The target was an anti-sigma factor antagonist from Muribaculaceae. Its site comprised an exposed strand near the N terminus, a neighbouring strand, a helix and nearby loops. All structures and outcomes here were computed rather than measured, so each effect on binding should be read as a prediction.

Target sequence: MNVYLTQTGNHFDVAVSGNVDTQTAPEFINAVEPLRVLKNGSICIDCQRMEYISSTGLRAFVILLKTAKANNTTLIIKNLVPTVKELFDITGFSHIFSIE

Starting nanobody (VHH), numbered sequentially along the chain: DVQLVESGGGLVQPGGSLRLSCAASGRPLSTYFTGWFRQAPGKAREFVVAIDTGGGTYDAVSLEGRFTISRDNAKNTVYLQINSLRPEDTAVYYCASKRPGSVIIVNSPDEYDYWGQGTLVTVSS

Co-folded model of the target and the binder:
């Protein structure tokens, strides 16, 4: 699992690759620490290379969303692969996240 | 550890194209995050483009797609294709790589562990 951040002012583009599961979720949480402190900014997470996400991984995304909202920071998720998009749909997270 | 050697710089006219090479020795670049930076005289080192281990690419928004990175694993070489060259593209171009890891701030020079010596690109007026 890899997380690549590109910062432009108060905006972060994030690319996530591999699996976000019970074993990698702590790594993901550490990787997105700069995003958790971002105030009045914007975040775009590109998931086109994220092949799998577990319930633990989904919880990490929810924590990031809650933190972003608390900091007046927007968060957009894009390019979910079909199998992951289905997980977001089934779990109801498609209603919580801005997904493109 | 990896050693990086850039080549392909030179004098070009505005509107022209140039391809830079970054040849690596020691370790396969396919397992490293590799990027191109540039430094004009008197300015800070500026992010241009990067390629991840899976072939994903990341480019500086301000450069509007004129710079394309690619990797040839068989030659252990990363390339920078520069199109529609302008005088402001005149700089020393550096290849840099980061050891395998889960996190990188792609456009931060401080994130990169290994650097080449640079190759000069001069765009005449």
């Amino acid at each position: 699992m890899n997380v690549y951040l590109t910062q432009t002012g108060n905006h972060f583009d994030v690319a996530v690759s591999g699996n976000v599961d019970t074993q990698t979720a702590p790594e993901f949480i550490n990787a997105v620490e700069p995003l958790r402190v971002l105030k009045n900014g914007s975040i775009c997470i590109d998931c086109q290379r994220m092949e799998y996400i577990s319930s633990t991984g989904l919880r990490a995304f929810v924590i990031l969303l809650k933190t972003a909202k608390a900091n007046n920071t927007t968060l957009i998720i894009k390019n979910l692969v079909p199998t992951v998009k289905e997980l977001f749909d089934i779990t109801g997270f498609s209603h919580i996240f801005s997904i493109e | 550890d990896v050693q990086l050697v850039e080549s392909g710089g030179g004098l070009v006219q505005p509107g022209g194209s140039l391809r830079l090479s970054c040849a690596a020795s020691g370790r396969p670049l396919s397992t490293y995050f590799t990027g191109w930076f540039r430094q004009a005289p008197g300015k800070a080192r500026e992010f241009v483009v990067a390629i991840d281990t899976g072939g994903g690419t990341y480019d500086a928004v301000s450069l509007e797609g004129r710079f394309t990175i690619s990797r040839d694993n068989a030659k252990n070489t990363v390339y920078l294709q520069i199109n529609s060259l302008r005088p402001e593209d005149t700089a020393v171009y550096y290849c840099a790589s980061k050891r395998p890891g889960s996190v990188i701030i792609v456009n931060s020079p401080d994130e990169y562990d290994y650097w080449g010596q640079g190759t000069l690109v001069t765009v005449s007026s």

The binder's CDR3 lay along the exposed strand, with S102, I104 and V106 making backbone hydrogen bonds to target V3 and L5. Binder F33, D52, Y58, I104 and V106 gathered around target Y4.

## Mutant 1: I104Q

Predicted binding by the I104Q variant trailed that of the running best, the starting design. Binder I104 had rested against target Y4 while its backbone paired with V3 and L5. With glutamine, no reliable complex emerged. A flexible polar amide was probably a poor substitute for hydrocarbon beside that ring.

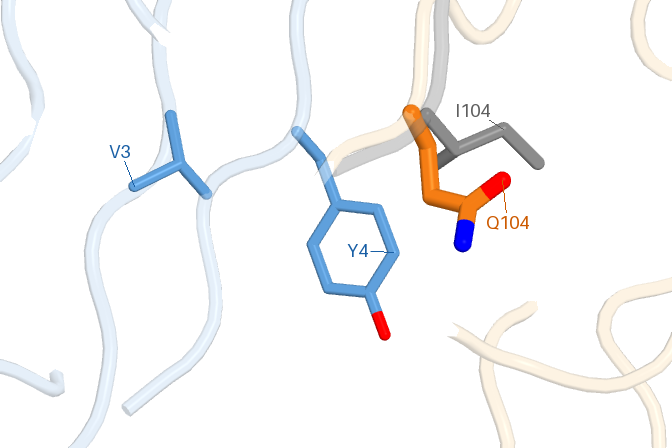
I104Q near target V3 and Y4, with the old side chain in gray, the new one in orange and target residues in blue. In every panel, a dashed line is a polar contact in that particular model; the text follows the consensus of the predictions, so the two can differ.

## Mutant 2: D52F/V103I

The way I read the prediction, D52F/V103I was a loss for binding. In CDR2, D52 had touched target Y4 and formed a salt bridge with R49, while binder V103 had met target A31. The mutant's pose was uncertain. Removing the charge was a plausible cause, although the two edits were not separated.

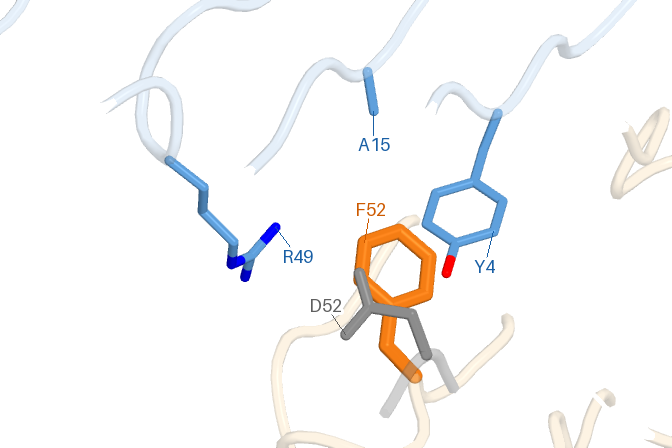
D52F beside target Y4, A15 and R49.

## Mutant 3: N107F

Variant N107F, modelled against the target, showed a loss in affinity. Binder N107 had sat against target T6 and hydrogen-bonded to the backbone of Q7. A phenyl ring cannot make such a bond, which may explain why the mutant could not be placed with confidence.

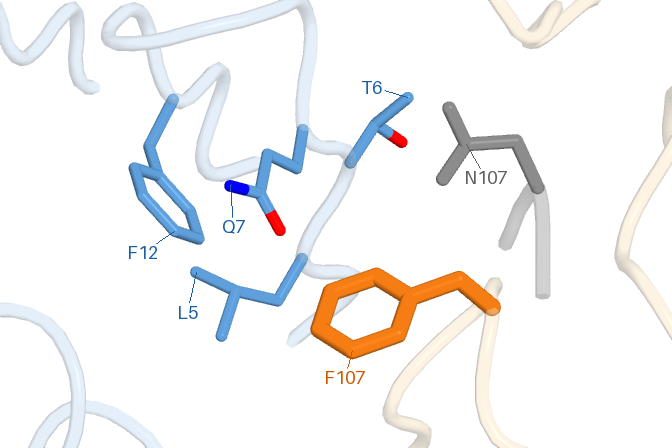
N107F with target L5, T6, Q7 and F12.

## Mutant 4: Y58W

Per the model, Y58W probably boosted affinity for the target. This CDR2 position contacted target Y4 and A15 both before and after, while binder V106 lost its packing against target L5. The contacts did not explain the gain, though the broader indole may have covered the same patch more fully. Y58W was carried forward.

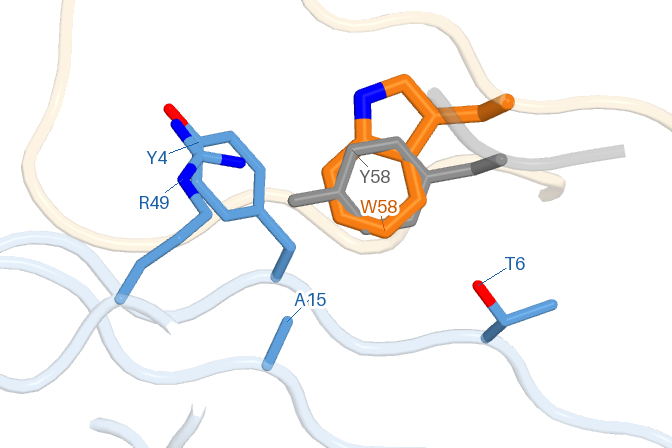
Y58W among target Y4, T6, A15 and R49.

## Mutant 5: F33Y/I104P

Given F33Y/I104P, the model expected binding that was greatly diminished from the Y58W running best. Binder F33, in CDR1, and I104 had both leaned on target Y4, and no trustworthy pose remained. Proline lacks the backbone NH used in strand pairing, so I suspected disrupted bonding to target V3 and L5, but the added hydroxyl at position 33 could have contributed.

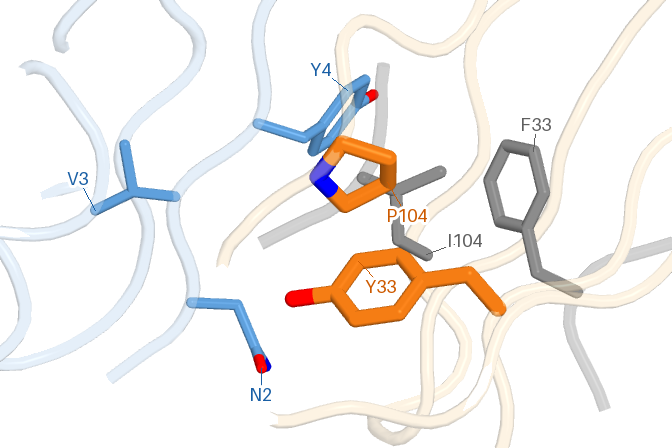
I104P and F33Y near target N2, V3 and Y4.

## Mutant 6: G101T/N107D

Computed binding by the G101T/N107D variant fell far behind that of the running best. Binder G101 had only grazed target N2, whereas N107 had bonded to the Q7 backbone. The new arrangement was unresolved. Threonine may have restricted CDR3 where glycine allowed freedom, or aspartate may have removed a needed hydrogen-bond donor.

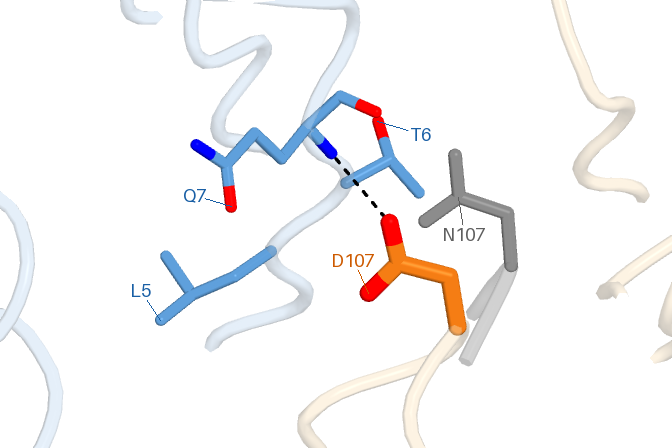
N107D alongside target L5, T6 and Q7.

## Mutant 7: I104V

As I saw it, I104V was a large predicted loss for binding. Valine kept the branched, strand-friendly character of binder I104 and lacked just one carbon, yet gave no dependable complex. Together with the glutamine result, this suggested that packing against target Y4 depended on both reach and hydrophobicity.

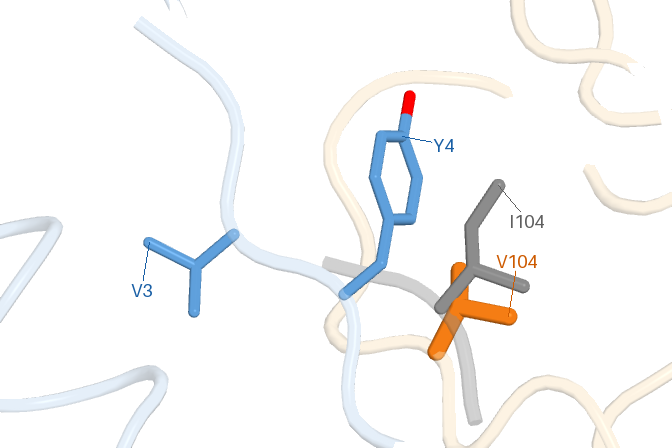
I104V next to target V3 and Y4.

## Mutant 8: D52Y

Variant D52Y, assessed against the target, gave a steep drop in predicted affinity. No convincing pose was found. This single edit removed the binder's charged partner for target R49 and put a bulky ring beside target Y4, so lost attraction, crowding or both could have been responsible.

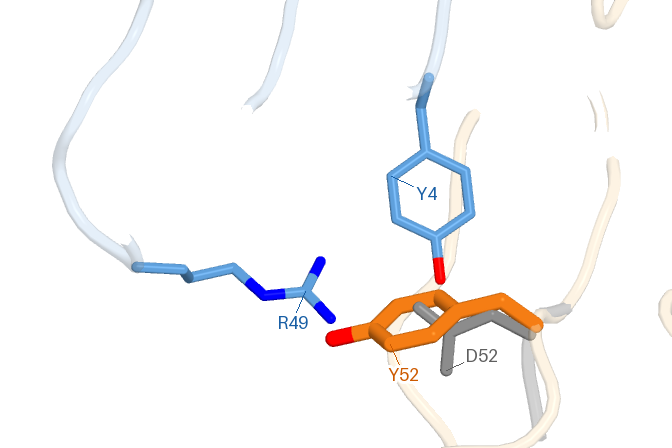
D52Y laid onto the earlier design's pose, with target Y4 and R49.

## Mutant 9: D52E/S102R

Per the model, D52E/S102R probably left affinity for the target about the same. Binder E52 kept the R49 salt bridge and Y4 packing, and added a hydrogen bond to Y4. Binder R102 kept the backbone bond to target V3 and replaced serine's hydrogen bond to E27 with a salt bridge. Binder N107 also gained packing against target Q7. The cost of ordering and desolvating longer charged side chains may have offset these contacts. Neither edit was kept.

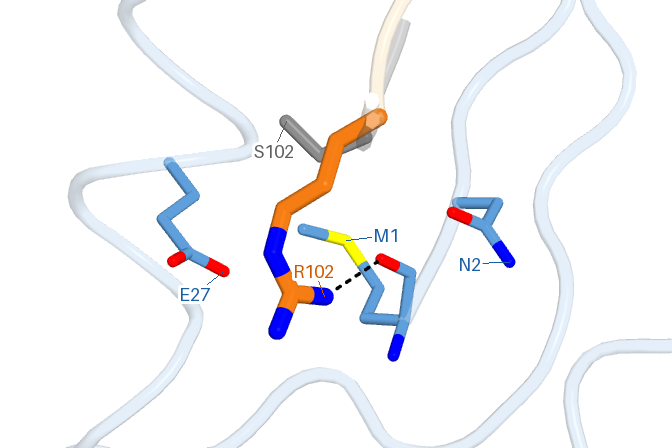
S102R near target M1, N2 and E27.

## Mutant 10: V103Y/N107Y

Given V103Y/N107Y, the model expected much weaker binding. In the running best, V103 had touched target L5 and A31, and N107 had engaged T6 and Q7. With two large rings added to CDR3, the binder's placement became doubtful. This mutant alone could not show which edit mattered.

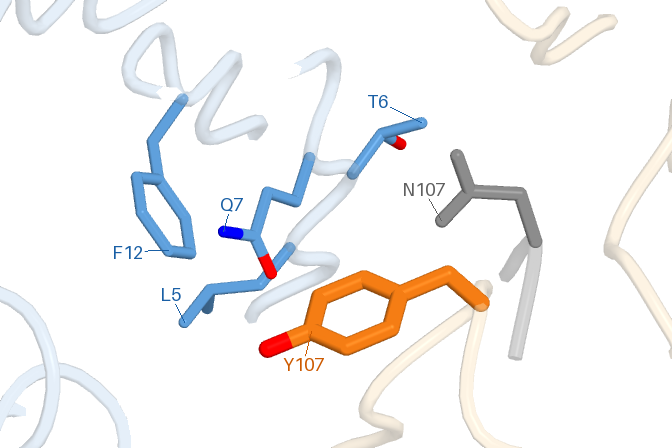
N107Y with target L5, T6, Q7 and F12.

## Mutant 11: D52W/S102I

Predicted binding by the D52W/S102I variant trailed that of the running best by a wide margin. The edits removed the binder's carboxylate facing target R49 and its hydroxyl facing E27, and no reliable pose resulted. Leaving those charges beside nonpolar groups was a possible cause, and the result matched the earlier aromatics at position 52.

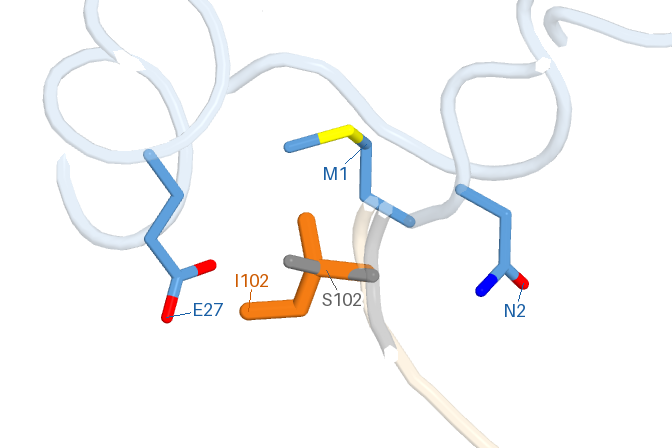
S102I beside target M1, N2 and E27.

## Mutant 12: N107L

My reading of the model was that N107L was a major loss for binding. Leucine is close to asparagine in size, but its side chain cannot hydrogen-bond to the backbone of target Q7. The complex was poorly determined, and I inferred that binder position 107 needed its polar amide as well as a suitable volume.

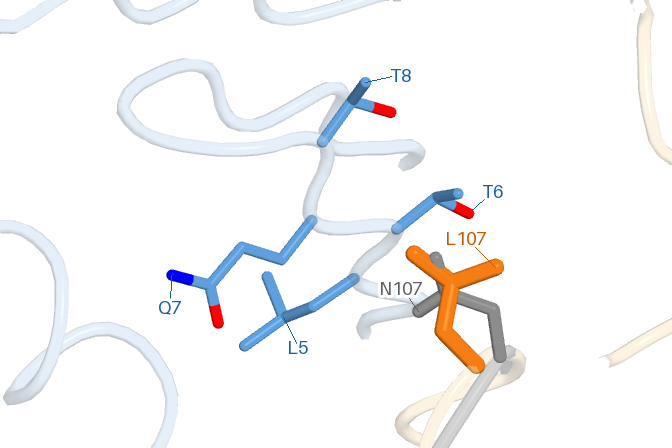
N107L superposed on the earlier design's pose, with target L5, T6, Q7 and T8.

## Mutant 13: S102D/N107S

Variant S102D/N107S, modelled against the target, showed a large loss in affinity. Its contacts could not be established. Aspartate at binder position 102 may have repelled target E27, and serine at 107 may have been too short to reach the Q7 backbone. Neither effect was isolated.

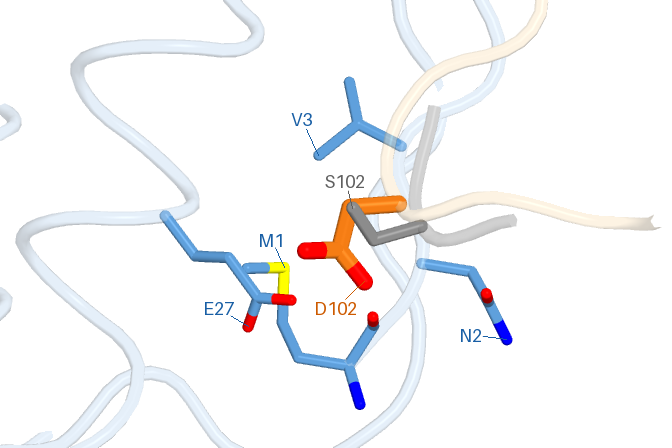
S102D laid onto the earlier design's pose, with target M1, N2, V3 and E27.

## Mutant 14: V103Y

Per the model, V103Y probably raised affinity for the target. Binder V103 had contacted target L5 and A31, whereas tyrosine lay against V3 and A31, perhaps filling the space between strand and helix better. This pointed to N107Y as the likely liability in mutant 10. V103Y joined Y58W in the running best.

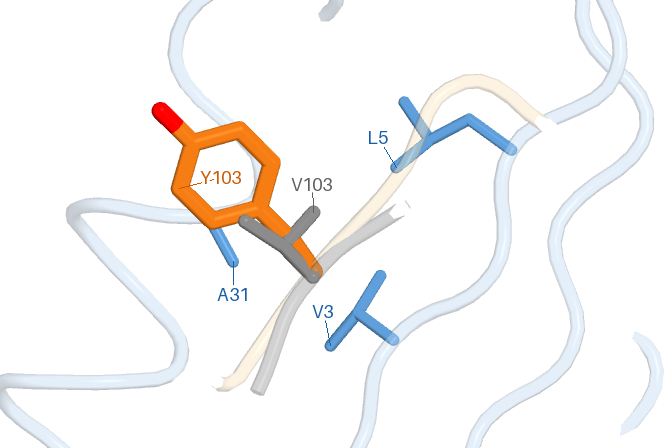
V103Y among target V3, L5 and A31.

## Mutant 15: G56Y/S102Y

Given G56Y/S102Y, the model expected binding that was greatly improved. In CDR2, G56 had made no lasting contact, while Y56 reached target R49. Binder Y102 preserved the backbone bond to target V3 and extended its packing from E27 alone to N30 and A31 as well. Elsewhere, binder D52 gained a hydrogen bond to target Y4, and W58 lost contact with A15.

Both rings plausibly covered additional surface, as tyrosine suits partly polar patches, but their contributions could not be separated. Both edits were carried forward.

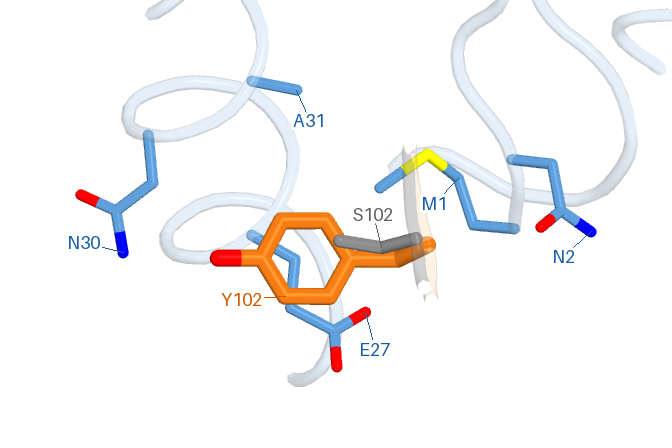
S102Y with target M1, N2, E27, N30 and A31.

## Mutant 16: F33P

Computed binding by the F33P variant lagged far behind that of the running best. Proline still touched target Y4, and binder W58 gained contacts with T6 and A15. However, binder D52 lost its hydrogen bond to Y4, and I105 lost its packing against L5. Removing the aromatic ring and constraining the CDR1 backbone may have shifted the fit across the interface. The edit was dropped.

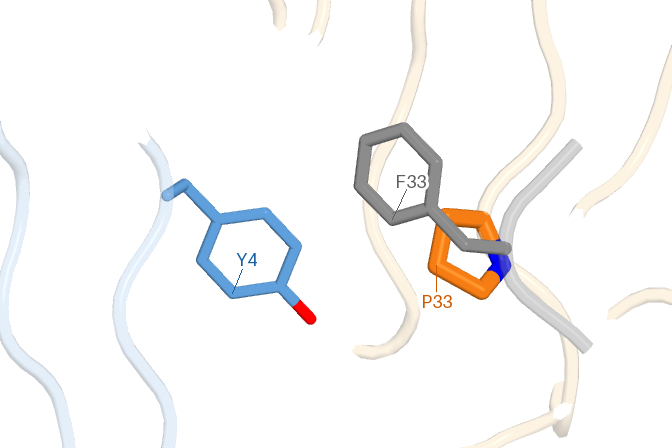
F33P beside target Y4.

## The resulting design

The overall best was G56Y/Y58W/S102Y/V103Y, with a confidently modelled interface and predicted binding far better than that of the starting design.

Final sequence: DVQLVESGGGLVQPGGSLRLSCAASGRPLSTYFTGWFRQAPGKAREFVVAIDTGGYTWDAVSLEGRFTISRDNAKNTVYLQINSLRPEDTAVYYCASKRPGYYIIVNSPDEYDYWGQGTLVTVSS

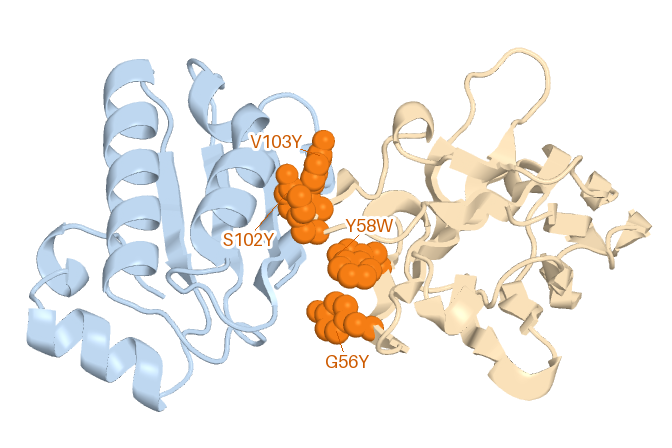
The whole final complex, with the target in pale blue, the binder in pale orange and side chains that differ from the start as orange spheres.

The predictions favored a CDR3 that paired its backbone with target V3 and L5 through positions 102, 104 and 106, with I105 against L5 and the amide of N107 beside T6 and Q7. Around target Y4, they favored phenylalanine at binder position 33, tryptophan at 58 and isoleucine at 104. Position 52 was best served by an acid facing target R49, with glutamate tolerated alongside S102R. Tyrosine was preferred at 103, between target V3 and A31, and at 56 and 102, tested as a pair, against R49 and the helix.

The predictions argued against aromatics at binder position 52, proline at 33, a shorter or polar side chain at 104, and replacing N107. Proline at 104 and aspartate at 102 were also suspect, though each was tested only with another edit. Added bulk helped in the models only where the strand pairing, the salt bridge and the bond to target Q7 were preserved.